The target is a RidA family protein from Dikarya.

Target sequence: MPEYTLTHDAPAPLPGIAVKAGGFLYTSGSVGMRPDGTMVSGTVQDRTRQVLANLRAVVEASGYTLGHTVKATCYLSDLERDFEAFNDVWKEVMPNPKPARTCIGVARLPAGGTDVEIELVLYKD

Starting minibinder sequence: DEEVEKLFDEIFEKNPGLSDEIRKAIIRFYNMVRKEKGKEAAKEFLRQVASLLRKARKKLEKEGRGGKYSEKELKTIAVVISVIAQALLFN

The predicted pose of the binder on its target:
Amino acid sequence: MPEYTLTHDAPAPLPGIAVKAGGFLYTSGSVGMRPDGTMVSGTVQDRTRQVLANLRAVVEASGYTLGHTVKATCYLSDLERDFEAFNDVWKEVMPNPKPARTCIGVARLPAGGTDVEIELVLYKD
Amino acid sequence: DEEVEKLFDEIFEKNPGLSDEIRKAIIRFYNMVRKEKGKEAAKEFLRQVASLLRKARKKLEKEGRGGKYSEKELKTIAVVISVIAQALLFN
């Protein structure tokens, strides 16, 4: 049976923030919102750092580390403009060995002011 | 709403170790979720925050720490609360 980390049965189809099943942890997509509720302004690098910090906190609260990541899916609203800058942060923050990754451009992301969203799948015994 | 009042009471009265910044953030996120996604989603935000804090409180009790979080733990709690709000706002 899946275990819903940091989430419980919702009365409506609300997404969970992380779901644990059989050694895997599945996170919701995360954006560059600070803990105070403001979106990080500035560069896509700054927002990417905040996204990864948010994911690190969730996975660590669930008993994992970013090093347990086996698959990442990354969404950019302007792939041509931002891919290299995004990758610079990714290489800086994500531990080796790097996970399998998909990074694609999308027409829009939810929430005004976001241009990057990341979701992770993690595994540990 | 009676459930909302009970949830806020649980969150704030049972967790005196939370910083003022975290308390303000909880209120801000509740209002954001209520405005953007409606009253039931905002109530669910509070349920998930209360659940997070119950688990954190249980860990403090197990470790005999008298209800005091470290600064690192408070930062983690703040981030996880924001991620709960993000999931409700954006997914």

All structures and binding changes here come from a computer prediction of each variant's interface, not from measurement.

What happens with glutamine in place of the binder's Lys55, glycine in place of Ala78 and tyrosine in place of Ile84? The original residues respectively graze target Leu6, graze Pro35 and rest against Ile17. The modelled interaction gets stronger, and all three mutations are carried forward. Gln55 lies against target Tyr4 and Thr5 and hydrogen-bonds to the Thr5 backbone, while Gly78 and Tyr84 keep their predecessors' partners. Added contact near the target's N-terminus may help, but no single mutation can be credited.

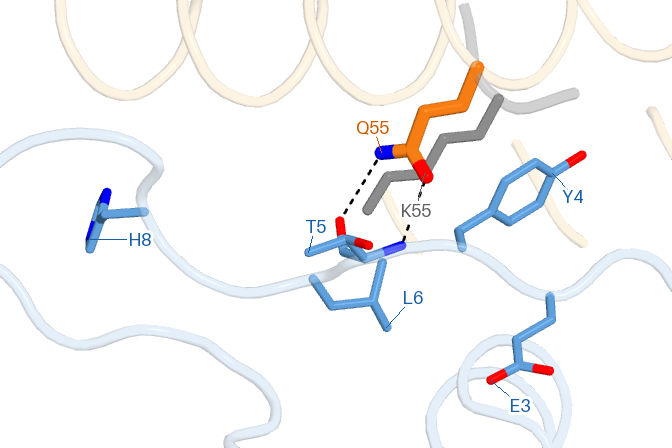
Glutamine (orange) in place of Lys55 (gray), with target Tyr4, Thr5 and Leu6 among the residues in blue. In every panel, a dashed line is a polar contact in that particular model; the text follows the consensus of the predictions, so the two can differ.

How does the design fare with asparagine in place of Ala25 and threonine in place of Ala87? Ala25 only brushes target Pro35 and Asp36, as Ala87 does Pro15, Ile17 and Ser28. The pair is predicted to be beneficial and joins the best design so far. Asn25 hydrogen-bonds to the target's Pro35 backbone and meets Asp36, while Thr87 settles against Pro15 and Ile17. Either may fill space that alanine leaves open.

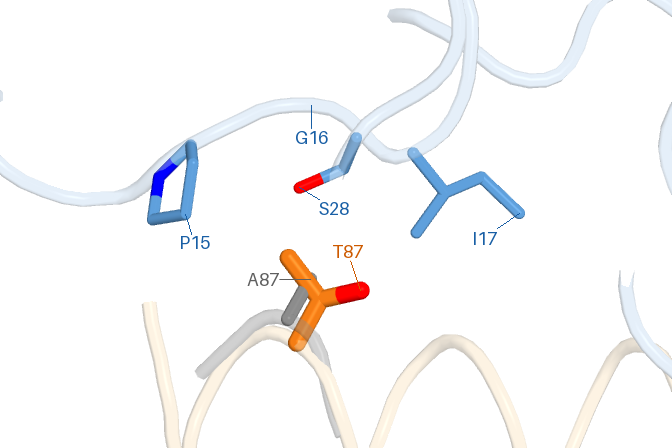
Threonine in place of Ala87, beside target Pro15, Ile17 and Ser28.

What about leucine in place of Phe29, whose ring lies against target Pro35 and Gly37? The modelled interaction strengthens, so leucine stays. Leu29 only skims that loop, but binder Met32 now reaches target Gly37, and binder Thr76 reaches target Ala57. A smaller side chain may let the helices seat better.

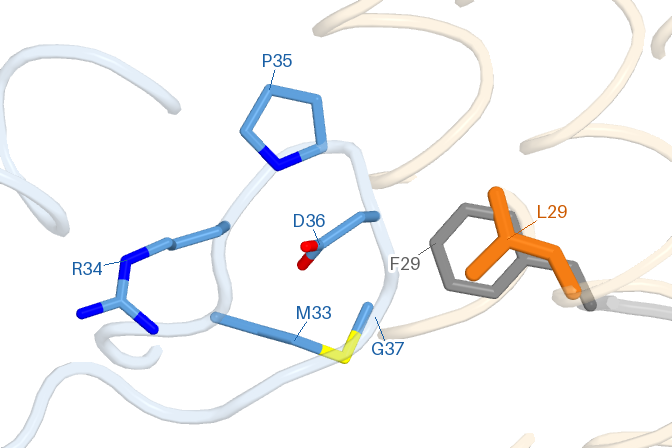
Leucine in place of Phe29, along target Met33 to Gly37.

Binder Gln86 hydrogen-bonds to target Ser30 and the Val31 backbone, and touches Met33. What does tyrosine in place of Gln86 do? It is predicted to be strongly deleterious and is dropped. The ring contacts target Val31, Met33 and Ala111, but the hydrogen bonds vanish and the binder shifts. Tyrosine probably cannot reproduce the fit of glutamine's amide.

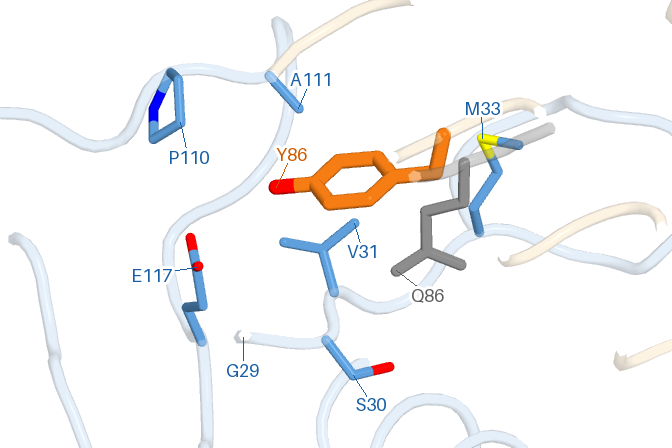
Tyrosine in place of Gln86, near target Ser30, Val31, Met33 and Ala111.

What follows from glutamate in place of Ser82, which sits against target Pro35? The modelled interaction gets weaker, and serine stays. Glu82 extends along target Met33, Arg34 and Pro35, while binder Gln86 loses its packing against target Ser30 and Val31. The longer side chain may disturb this neighbor, one helical turn away.

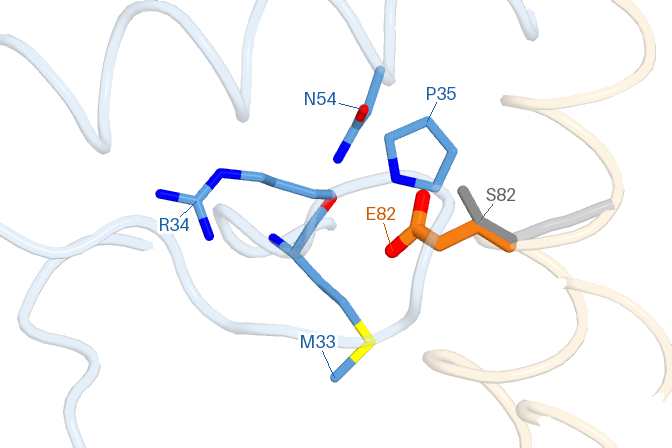
Glutamate in place of Ser82, with target Met33, Arg34 and Pro35.

Binder Arg47 makes only glancing contact with target His8. Does glutamine in place of Arg47 matter? The mutation is predicted to be neutral and is not kept. Gln47 finds no lasting partner, suggesting a peripheral position.

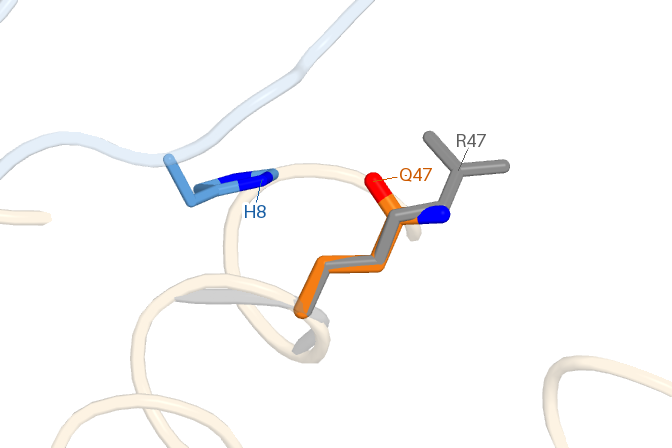
Glutamine in place of Arg47, near target His8.

What comes of asparagine in place of Val83 together with aspartate in place of Leu89? Val83 nestles among target Ile17, Asn54 and Val58, whereas Leu89 just grazes Met33. The modelled interaction becomes far weaker, and both mutations are discarded. The binder can no longer be placed reliably. Burying a polar amide in a largely hydrophobic patch could be costly, though the new charge may also contribute.

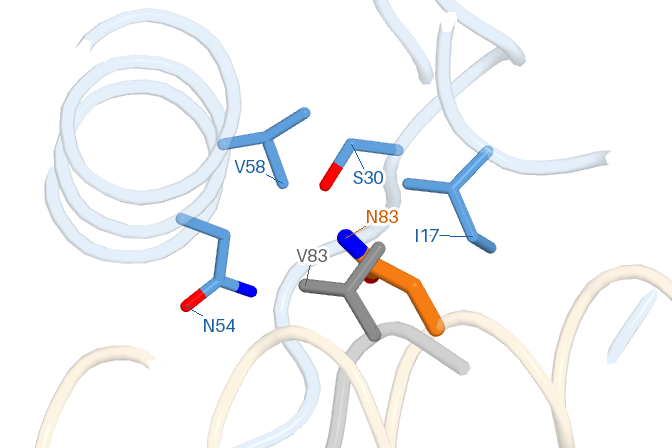
Asparagine in place of Val83, among target Ile17, Asn54 and Val58.

And isoleucine in place of Val83, in that same patch? This is predicted to be deleterious, so valine remains. Ile83 still touches target Ile17, Asn54 and Val58, while binder Gln55 loses target Tyr4. The local contacts do not explain the result, although the extra bulk might nudge the binder outward.

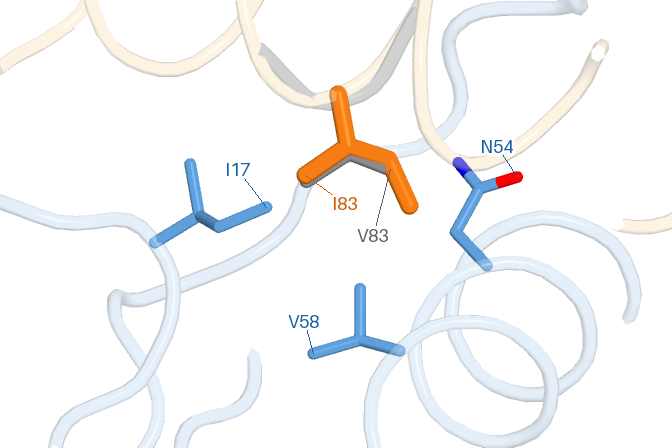
Isoleucine in place of Val83, with target Ile17, Asn54 and Val58.

What if a trial combines lysine in place of Leu29, tyrosine in place of Gln48 and leucine in place of Gln86? The outgoing residues respectively skim the target's Pro35 loop, touch His8, and hydrogen-bond to Ser30 and Val31. The combination is predicted to be highly deleterious and is set aside. No dependable binding arrangement emerges. Leucine cannot form Gln86's side-chain hydrogen bonds, a plausible cause that this trial does not isolate.

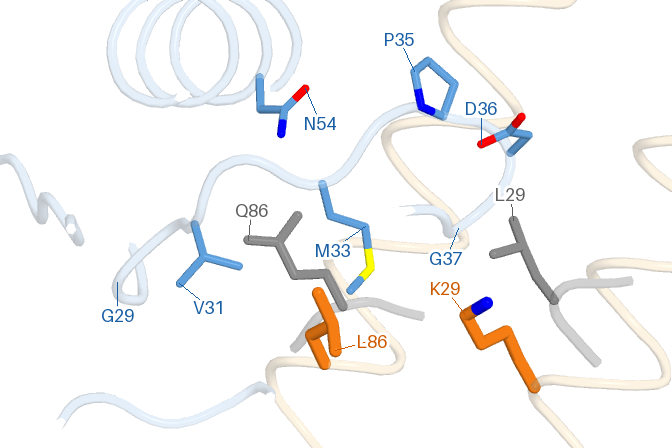
Leucine in place of Gln86 and lysine in place of Leu29, near target Val31, Met33 and Pro35.

How do lysine in place of Gln55, glutamate in place of Lys72 and isoleucine in place of Tyr84 fare? In the best design so far, Gln55 engages target Tyr4 and Thr5, Lys72 touches target Met1, and Tyr84 meets target Ile17 and hydrogen-bonds to the Leu6 backbone. The modelled interaction is about unchanged, and none is adopted. Lys55 forms a salt bridge with target Asp9 and a hydrogen bond to the His8 backbone. Glu72 has no stable partner, and Ile84 contacts target Thr7 and Ile17. New contacts along the target's N-terminal stretch seem to offset those lost.

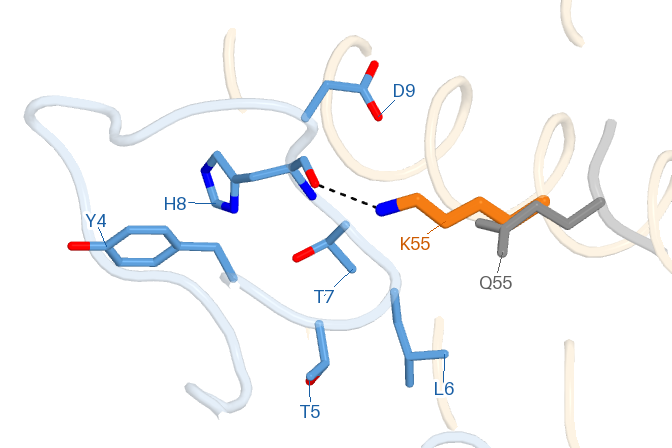
Lysine in place of Gln55, along target Tyr4 to Asp9.

Binder Arg28 hydrogen-bonds to the target's Asp36 backbone, and Leu29 lightly touches the same loop. What results from leucine in place of Arg28 and glutamine in place of Leu29? The modelled interaction weakens, and the pair is dropped. Gln29 bonds to the target's Pro35 backbone, but Leu28 only grazes Asp36, and binder Gln86 trades its bond to target Ser30 for one to the Met33 backbone. The new hydrogen bonds apparently do not repay the losses.

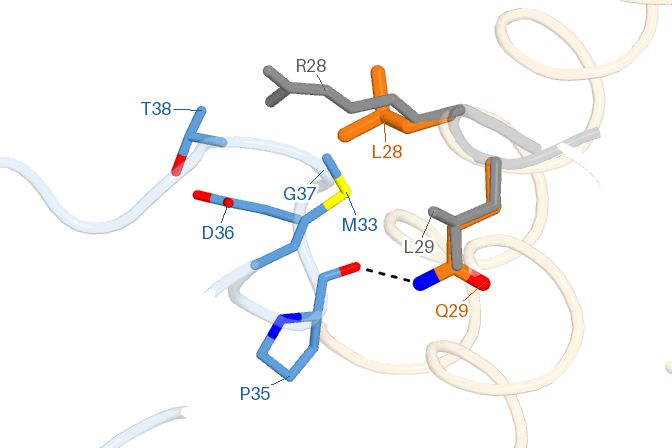
Leucine in place of Arg28 and glutamine in place of Leu29, beside target Pro35 and Asp36.

What is the effect of tryptophan in place of Phe90, which rests on target Val31, Pro110 and Ala111? It is predicted to be neutral, and phenylalanine stays. Trp90 keeps those partners and adds target Met33 and Met39, while binder Gln86 loses packing against target Ser30. The gain and loss may cancel.

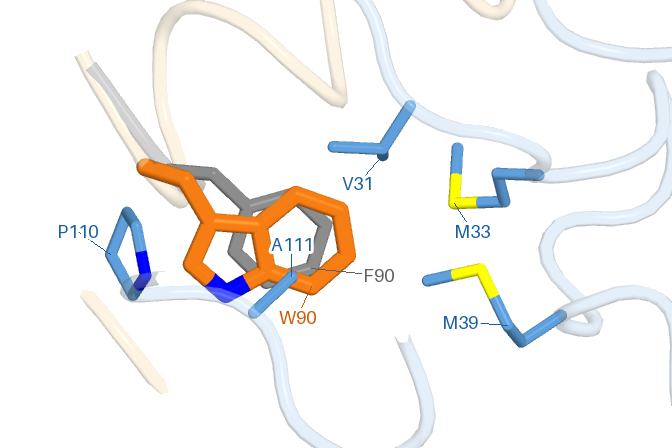
Tryptophan in place of Phe90, among target Val31, Met33, Met39, Pro110 and Ala111.

What about lysine in place of Arg28, phenylalanine in place of Leu29 and lysine in place of Gln86? The current residues respectively bond to target Asp36, brush its loop, and bond to Ser30 and Val31. The modelled interaction gets much weaker, so none is retained. Lys28 preserves the backbone bond and Phe29 meets target Asp36 and Gly37, but Lys86 bonds to the target's Gly29 backbone instead of the former partners, and the binder shifts. Losing Gln86 is a likely contributor, as is undoing the earlier mutation at position 29.

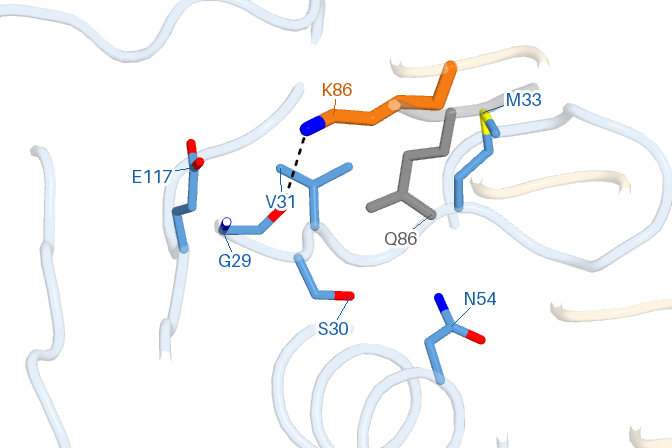
Lysine in place of Gln86, near target Gly29, Ser30, Val31 and Met33.

What does alanine in place of Asn25, a contact of target Asp36, do on its own? The reversal is predicted to be deleterious, so asparagine remains. Ala25 scarcely reaches target Pro35 and Asp36, and binder Thr76 and Val80 lose target Ala57. Asparagine's reach probably helps keep the binder seated.

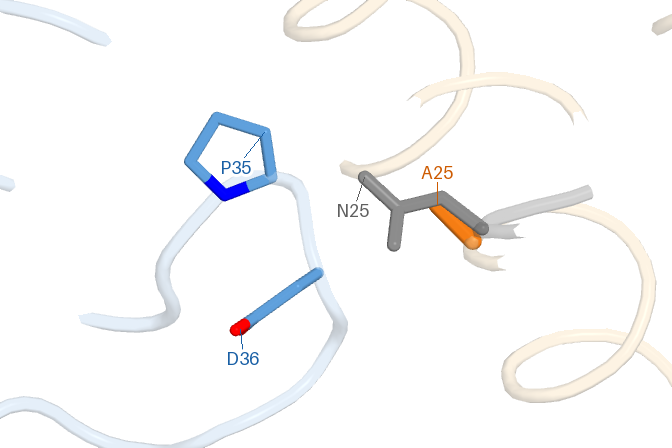
Alanine in place of Asn25, beside target Pro35 and Asp36.

Binder Glu73 touches target Pro2, and binder Val80 touches target Ala57. What happens with leucine in place of Glu73 and methionine in place of Val80? A weaker modelled interaction results, and neither is kept. Leu73 contacts target Asp9 and Ala10, Met80 contacts target Pro13 and Ala61, and binder Gln55 loses its Tyr4 packing and Thr5 hydrogen bond on the target. Either mutation might rearrange the target's N-terminal stretch unfavorably.

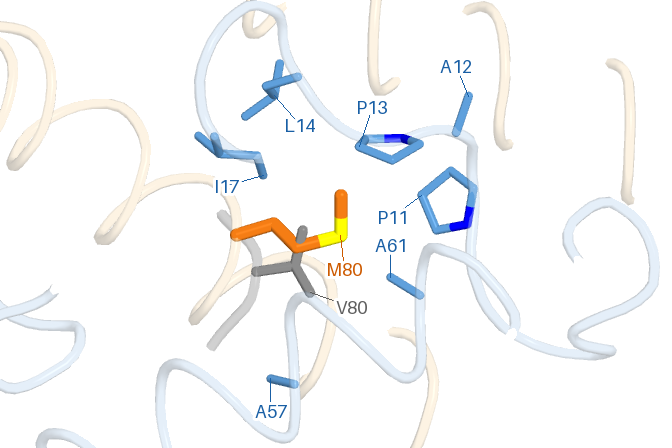
Methionine in place of Val80, near target Pro13, Ala57 and Ala61.

How does the design respond to glutamine in place of Ala56, alanine in place of Ser82 and serine in place of Thr87? The existing residues respectively contact target Tyr4, Pro35, and both Pro15 and Ile17. This set is predicted to be deleterious and is left out. Ala82 keeps target Pro35, but Gln56 has no consistent partner, Ser87 only brushes the target, and binder Leu52 and Gln55 lose target Tyr4. Looser packing around target Tyr4 or Ile17 may be responsible.

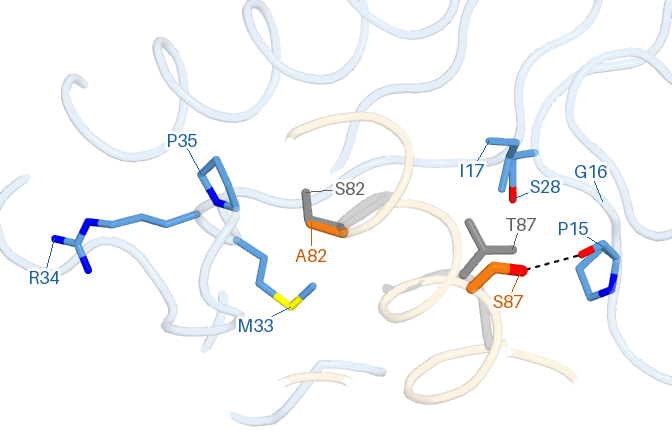
Serine in place of Thr87 and alanine in place of Ser82, with target Pro15, Ile17 and Pro35.

The best design overall carries Asn25, Leu29, Gln55, Gly78, Tyr84 and Thr87 from the first three trials. Its interface is confidently predicted, and its modelled interaction is far stronger than the starting design's.

Final sequence: DEEVEKLFDEIFEKNPGLSDEIRKNIIRLYNMVRKEKGKEAAKEFLRQVASLLRQARKKLEKEGRGGKYSEKELKTIGVVISVYAQTLLFN

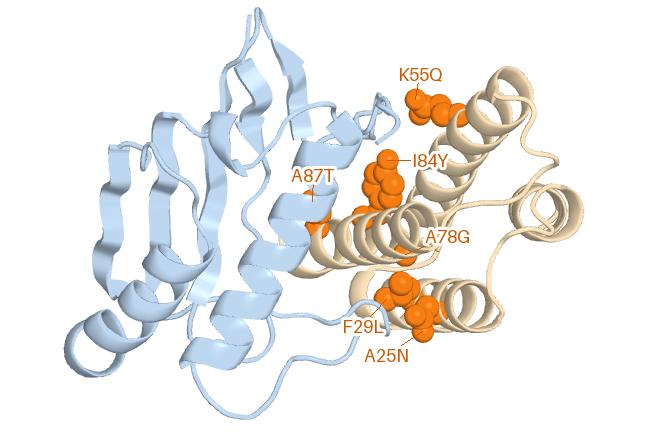
The final complex, with the target pale blue, the binder pale orange and side chains that differ from the start as orange spheres.

The predictions favor an interface centered on the binder's fourth helix. It wants glutamine at 86 to hydrogen-bond with target Ser30 and Val31, and compact, hydrophobic valine at 83 against target Ile17, Asn54 and Val58. Small serine suits 82, threonine at 87 covers target Pro15 and Ile17, and either phenylalanine or tryptophan serves at 90. Beside the target's Pro35 loop, the favored binder residues are asparagine at 25, leucine at 29 and probably a hydrogen-bond donor at 28. The target's N-terminal stretch appears to accept more than one arrangement, with glutamine or lysine at binder position 55.

The predictions argue against replacing Gln86, enlarging Val83, putting glutamate at 82 and, less certainly, making 83 polar. Extra contacts bring no expected benefit when they loosen Gln86's fit.